# Minibinder mutations against phosphatidylethanolamine-binding protein

The target is phosphatidylethanolamine-binding protein.

Target sequence: MNLNFNRKIFSRKTVGLLATLALAAGFAQAAEFKVESVSQQDGRLLNAQFANGMGCQGGNQSPQVKWSGAPAGTRSFVVTMYDPDAPTGSGWWHWVTANIPASVSELPAGGKLPAGALAINNDAGQPGYGGACPPLGQNHRYVITVHALKVEKLDLPPNATPALVGFMSWAHGLGKASLTLMGSR

Starting binder: MTPREFYEELVETLKGFDINDGKAKEKMKKFAPFLKEQFGFKDDEELFKFAQKNKEYMIEFFSQFI

Computed backbone of the complex, before any changes:
């Protein structure tokens, strides 16, 4: 299943208006949904985003995340950071946040979550951000994803896991955008 | 039981799930340890309430593993 449904269509459009002639009027399409971060250099996480512990001497600071071009009808966001390369058999969720208001398009580095947003337990069992700490000699992907949801709030149980938030983000999703940053030590 | 058979049975159990039906809840209890571990439900009642609200999404999701 293609989890990025928004790319194929859906800037709500006057598009295809006149299929080929729509190209000159393409300015009516919604901007591409995209995610950027200043918490990187040359596509790599900064040391500030690495853990302070478990052999890593980083700052344990959540990355700055800025997004733009969210689909029309977005009522809330979920922001995550996921390492698919962690040697667990199922990756490692470093950061899972939910119920970010539709009016918000940036999370500052190391900042508090906006009012109404939830810090979900990460794979270390703690709410909020847990920094990168890949094993020595390994180069891991750290995927920052912003999910645009069609509901204002996810109704989550108190101990919701990253998997449940991922499921709910899929179920209520309008689209997502990702930025992959590398990390090694 | 194979992973495919597990998910097939889970999907069938969800299709018949009704929180007001004791037999449906008993069938769901077979899958409760898995769902509680994966999604973080504290007990069967929390799972049942979630399943009652979300079963069509859960059916669609778990069918992908069949």
């Amino acid at each position: 299943m293609n989890l990025n449904f928004n790319r194929k269509i859906f800037s709500r459009k006057t598009v295809g208006l006149l299929a080929t002639l729509a190209l000159a009027a393409g300015f009516a399409q919604a901007a591409e949904f995209k995610v950027e971060s200043v918490s990187q250099q040359d596509g790599r996480l900064l040391n500030a985003q690495f853990a302070n512990g478990m052999g890593c001497q980083g700052g344990n600071q959540s990355p700055q995340v800025k997004w733009s071009g969210a689909p029309a009808g977005t009522r809330s966001f979920v922001v995550t950071m996921y390492d698919p390369d962690a040697p667990t058999g199922s990756g490692w969720w470093h950061w899972v946040t939910a119920n970010i208001p539709a009016s918000v398009s940036e999370l500052p580095a190391g900042g508090k979550l906006p009012a109404g947003a939830l810090a979900i337990n990460n794979d270390a069992g703690q709410p909020g951000y847990g920094g990168a700490c890949p094993p020595l000699g390994q180069n891991h992907r750290y995927v920052i994803t912003v999910h645009a949801l069609k509901v204002e709030k996810l109704d989550l149980p108190p101990n919701a896991t990253p998997a449940l938030v991922g499921f709910m983000s899929w179920a209520h999703g309008l689209g997502k955008a990702s930025l992959t940053l590398m990390g090694s030590r | 039981m194979t992973p495919r058979e597990f998910y097939e049975e889970l999907v069938e159990t969800l299709k018949g799930f009704d929180i007001n039906d004791g037999k449906a809840k008993e069938k769901m209890k077979k899958f409760a340890p898995f769902l509680k571990e994966q999604f973080g439900f504290k007990d069967d009642e929390e799972l049942f309430k979630f399943a009652q609200k979300n079963k069509e999404y859960m059916i669609e999701f778990f069918s992908q593993f069949i």

Every structure, gain and loss described here is a computational estimate, not a measurement.

## The aromatic face and the end of helix 2

The first mutant is F39D/Y57I. Binder F39, in helix 2, lies against target A163, L164 and F167 and shares a backbone hydrogen bond with T161. Binder Y57, in helix 3, covers target F167, A171 and H172. The result is a large predicted loss, with no reliable bound pose. Putting a carboxylate against a hydrophobic patch is probably costly, though Y57I may contribute.

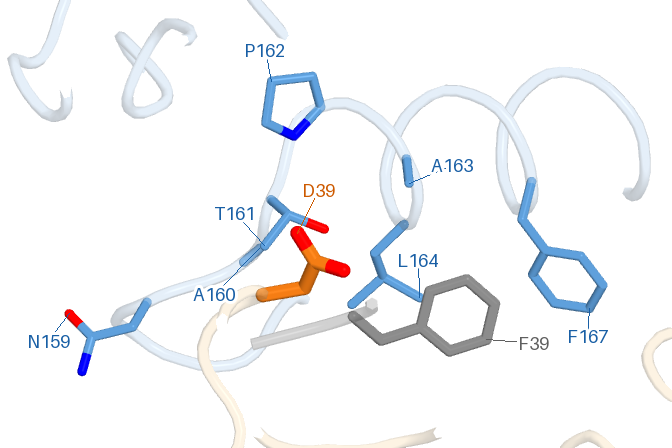
F39D overlaid on the earlier pose, with the old side chain gray, the new one orange, and target residues N159 to L164 and F167 blue. Dashes in these pictures mark polar contacts in a single prediction; the text goes by what most predictions agree on, which may be fewer bonds.

F39L/K53L changes the same phenylalanine along with binder K53, which forms a salt bridge to target D155. The modelled interaction gets much weaker, and the binder cannot be placed with confidence. Leucine keeps position 39 hydrophobic, so the cause may be the missing ring, the missing charge pair, or both.

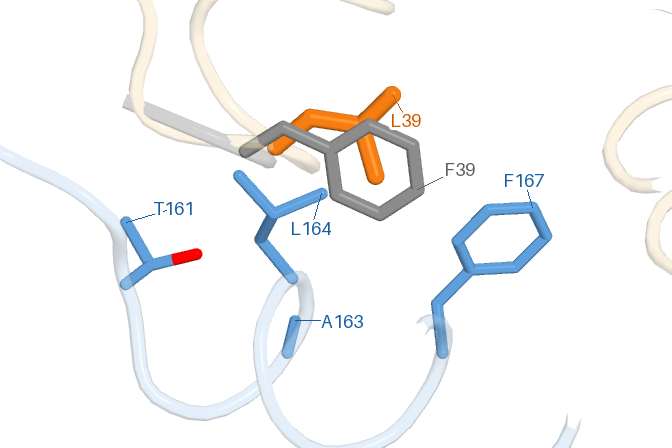
F39L overlaid on the earlier pose, beside target T161, A163, L164 and F167.

In E37K/F61V, the original glutamate only grazes target T161, while the phenylalanine rests on target F167 and W170. A large predicted loss follows, again without a dependable pose. Valine is probably too short to reach both target rings, although its effect is not separated from the charge reversal.

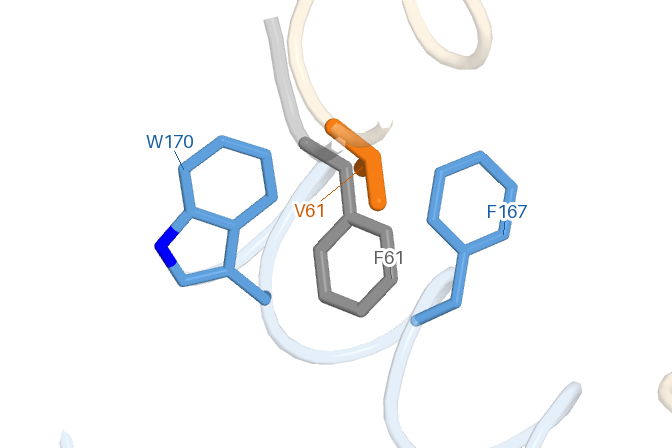
F61V beside target F167 and W170.

Q38K/L47F alters binder Q38, which has a backbone hydrogen bond to target T161, and L47, which has no lasting target contact. The modelled interaction gets stronger, and this mutant replaces the start as the running best. K38 keeps the hydrogen bond and also lies against target A163, while binder F41 gains contact with target L164. Lysine's long aliphatic stem may supply useful packing. F47 stays off the interface, so any help from it is presumably indirect.

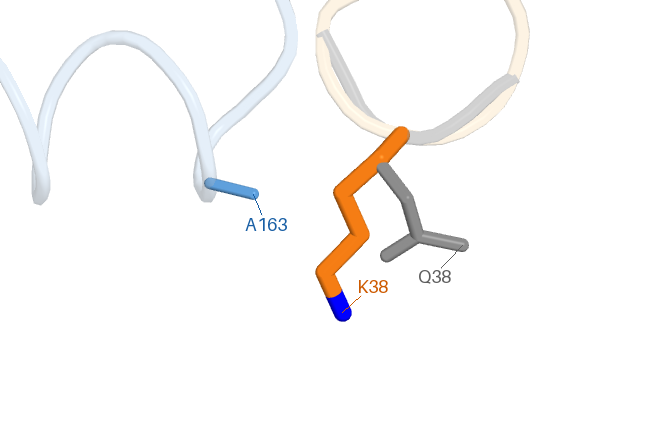
Q38K beside target A163.

E37L/Y57A/M58Y changes the glutamate near target T161, the tyrosine over target F167, A171 and H172, and binder M58, which also touches F167. The predicted loss is large, and no trustworthy pose emerges. Alanine removes a broad packing surface and a tyrosine at 58 may crowd F167, so either could spoil the fit to the target helix.

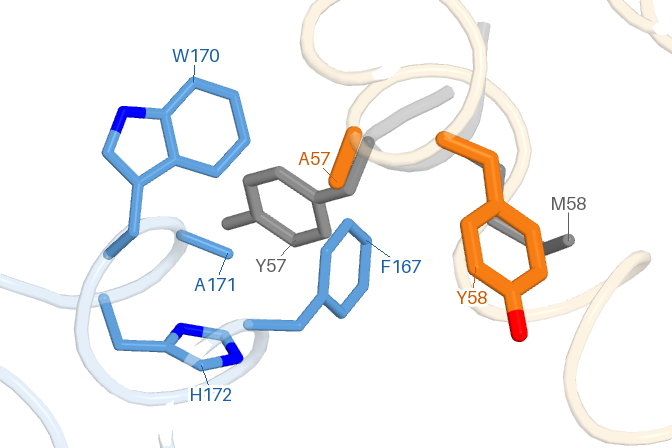
Y57A and M58Y with target F167, W170, A171 and H172.

## Outer surfaces and the edges of the hydrophobic patch

E8K/A24E/E37K involves binder E8 in helix 1 and A24 in helix 2, neither in steady contact with the target, plus E37 at the fringe of target T161. It gives a predicted gain, and all three mutations join the running best. K37 still only brushes T161 and the other two remain off the interface, so contacts do not explain the result. The more positive net charge might matter. Since E37K is tolerated here, F61V looks the likelier cause of the loss in E37K/F61V.

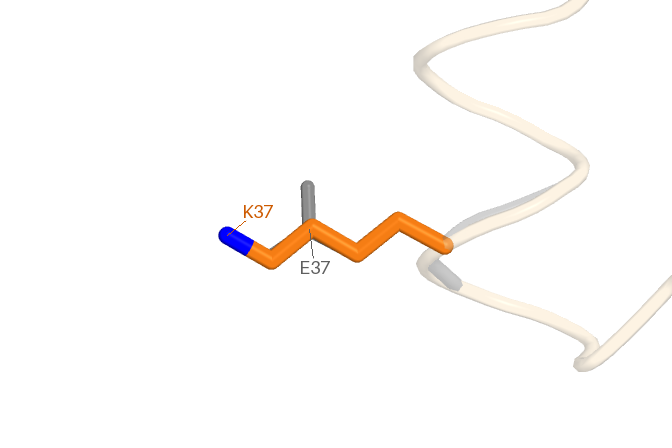
E37K, with no target residue near enough to be drawn.

E46S/Q64A shortens two side chains of binder helix 3: E46 sits against target P157, and Q64 skims target W170. The modelled interaction weakens. Neither replacement holds a target contact, which suggests that reach matters at these edges, perhaps because glutamate's methylene groups can lie against the proline ring.

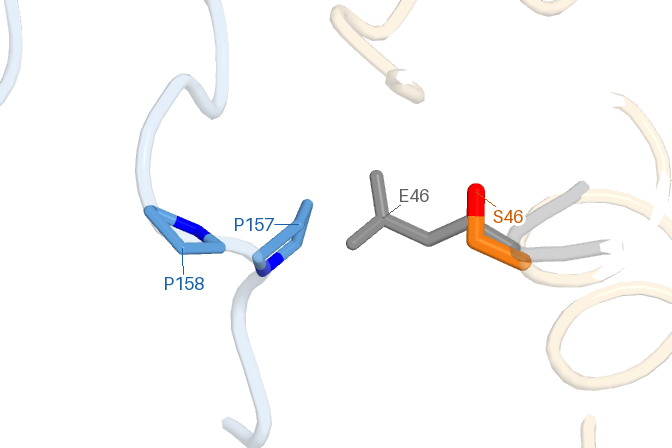
E46S near target P157 and P158.

F39E/E60I/Q64Y replaces the ring on target A163, L164 and F167, together with binder E60 and Q64, which respectively lean on and graze target W170. Predicted binding falls sharply, and the pose is too uncertain for contacts to be read. As with F39D, an acid facing a nonpolar surface is a plausible cause, but the mutations near W170 cannot be cleared.

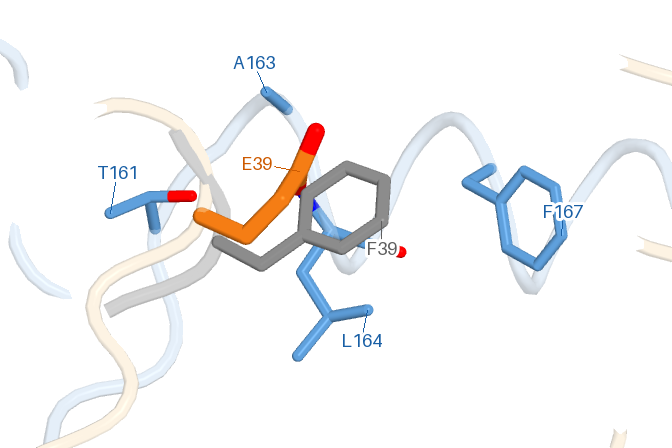
F39E overlaid on the earlier pose, with target T161, A163, L164 and F167.

F41M/Q64M puts methionine in place of binder loop residue F41, which contacts target P157 and L164, and of Q64 at the edge of target W170. This brings a large predicted loss. M64 now reaches target N6 and W170, but M41 has no stable contact, and binder Y57 loses target F167. Extra packing at the rim apparently cannot make up for what is lost on the main hydrophobic patch.

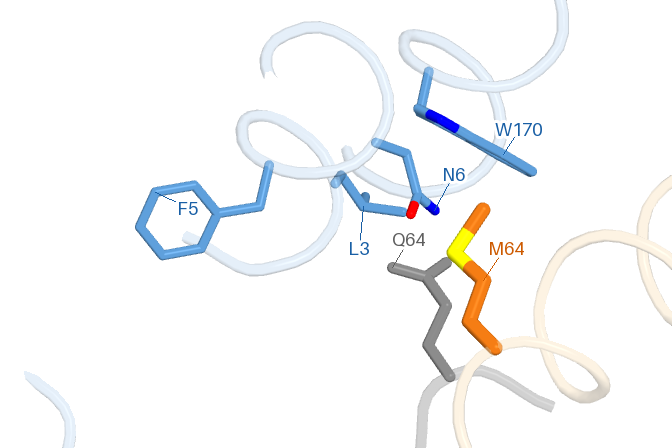
Q64M with target L3, F5, N6 and W170.

## Contacts along the target loop and helix

K38T/E46D acts on the lysine that meets target T161 and A163 and on the glutamate beside target P157. The modelled interaction is much weaker than that of the running best. T38 retains the backbone hydrogen bond but gives up A163, and D46 no longer holds P157. Aspartate preserves the charge, so that contact seems to depend on length. How the loss divides between the two mutations is unknown.

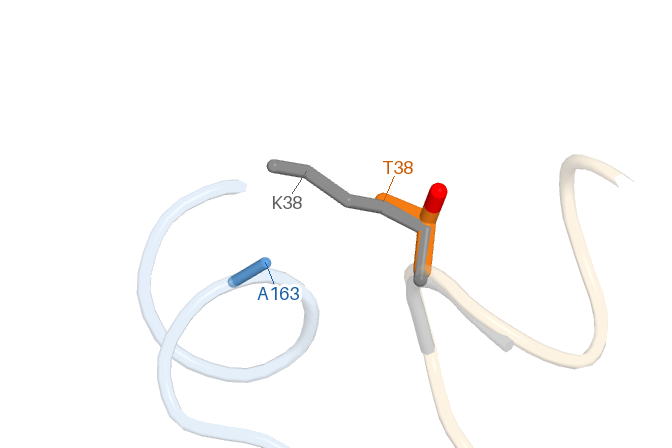
K38T beside target A163.

In G40L/E46K/F61L, the binder's loop glycine starts out lightly touching target N159, A160 and T161, with E46 on target P157 and F61 on target F167 and W170. A large loss is predicted, and the binder adopts a different pose. L40 grazes target A102 and S103, L61 lies against target E106 and P108, and K46 has no steady partner. Added bulk in the loop, the charge reversal or the missing ring could each disfavor the original site.

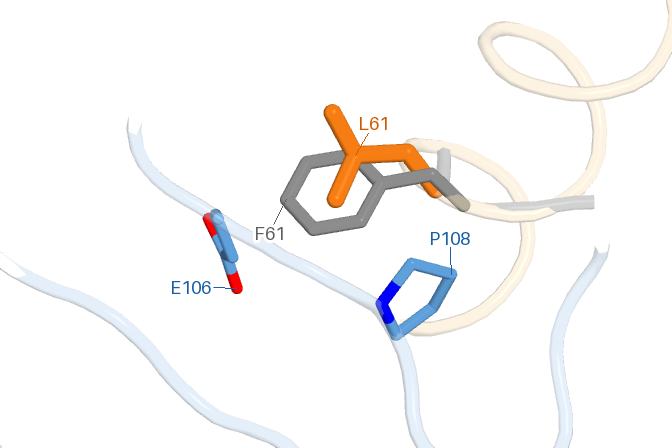
F61L with target E106 and P108, the earlier binder overlaid on the mutant's pose.

L35F/Q64K changes binder L35, a helix 2 residue without persistent target contact, and the glutamine that skims target W170. The modelled interaction strengthens, making this the running best. F35 remains off the interface and K64 touches W170 only lightly, so the contacts offer no clear explanation. Better packing within the binder or the added positive charge might be responsible.

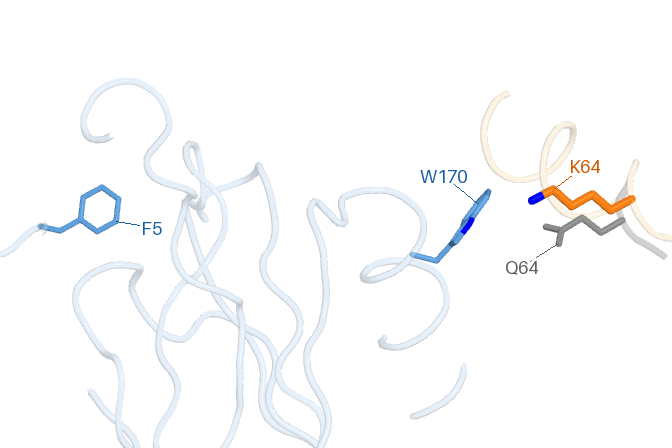
Q64K near target F5 and W170.

K38I/K64L swaps two acquired lysines for branched hydrophobic residues, one at target T161 and A163, the other just touching target W170. The outcome is a large predicted loss. I38 keeps the backbone hydrogen bond but, like threonine, misses A163, and L64 makes no lasting contact. These sites may value lysine's reach or charge more than hydrophobicity.

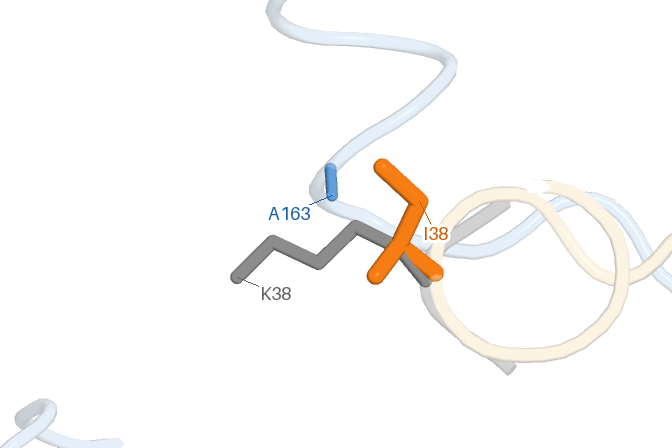
K38I beside target A163.

## The side chains around target F167

F39N/E46H/F61L removes the binder ring that covers target A163, L164 and F167, the glutamate on target P157, and the ring on target F167 and W170. The modelled interaction becomes far weaker, with no convincing placement of the binder. Losing aromatic packing from both helices at once is a likely reason, though E46H may add to it.

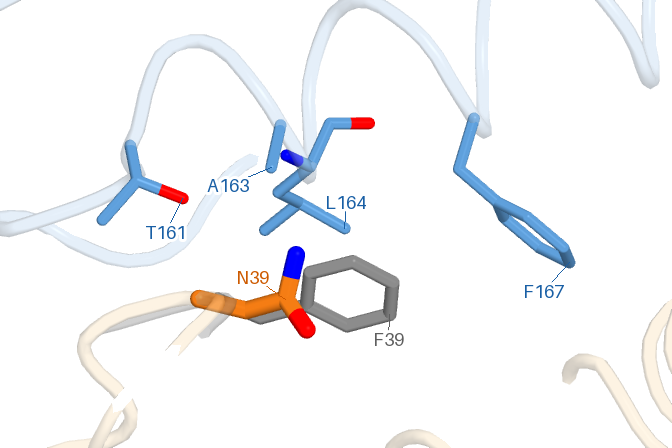
F39N overlaid on the earlier pose, with target T161, A163, L164 and F167.

Y57I/F61M substitutes nonaromatic hydrophobic residues for the tyrosine on target F167, A171 and H172 and the phenylalanine on target F167 and W170. There is a predicted loss, so the running best stands. I57 keeps F167 and A171 but not H172, while M61 still meets both target rings. These side chains seem able to preserve much of the packing, but may fit it less well than broad, flat rings.

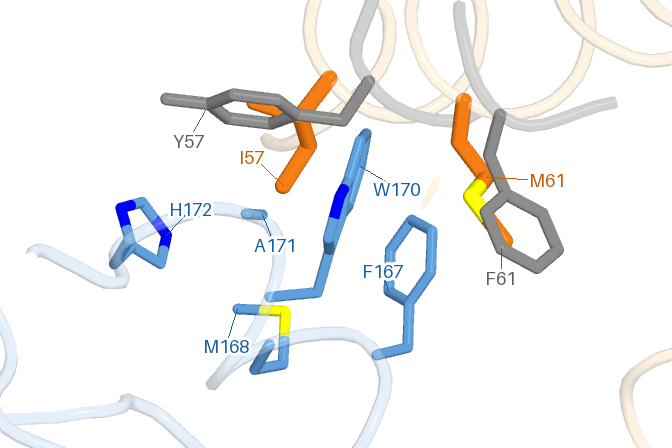
Y57I and F61M with target F167, M168, W170, A171 and H172.

## The whole interface

The best design overall comes from the L35F/Q64K mutant and carries E8K/A24E/L35F/E37K/Q38K/L47F/Q64K. It shows a large predicted gain over the start, and its interface is modelled with confidence.

Final binder: MTPREFYKELVETLKGFDINDGKEKEKMKKFAPFFKKKFGFKDDEEFFKFAQKNKEYMIEFFSKFI

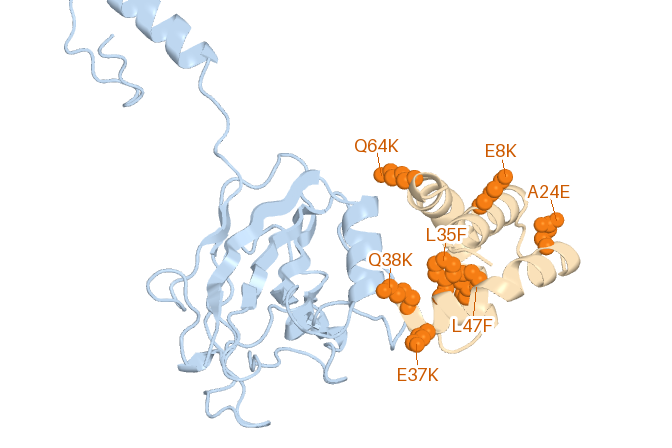
The final complex, with the target pale blue, the binder pale orange, and side chains that differ from the start as orange spheres.

The predictions favor an aromatic binder face against the target helix running from A163 to H172. Binder F39, F50, Y57, M58 and F61 converge on target F167. F39 also covers target A163 and L164 and hydrogen bonds to the T161 backbone, Y57 extends to target A171 and H172, and F61 shares target W170 with binder E60. Binder F50 and N54 meet target M168.

Along the target loop, the predictions favor side chains with reach: a ring at binder position 41 spanning target P157 and L164, glutamate at 46 against P157, lysine at 53 paired with D155, and lysine at 38 beside T161 and A163. Lysine is also the preferred residue tried at 64. Every predicted gain leaves the aromatic face intact and adds lysine at the periphery, although each combines several mutations, so none earns individual credit.

The mutations to avoid are those that accompany predicted losses: acidic, polar or smaller residues at 39, removal of the rings at 41, 57 or 61, shorter side chains at 46, and branched replacements for the lysines at 38, 53 and 64.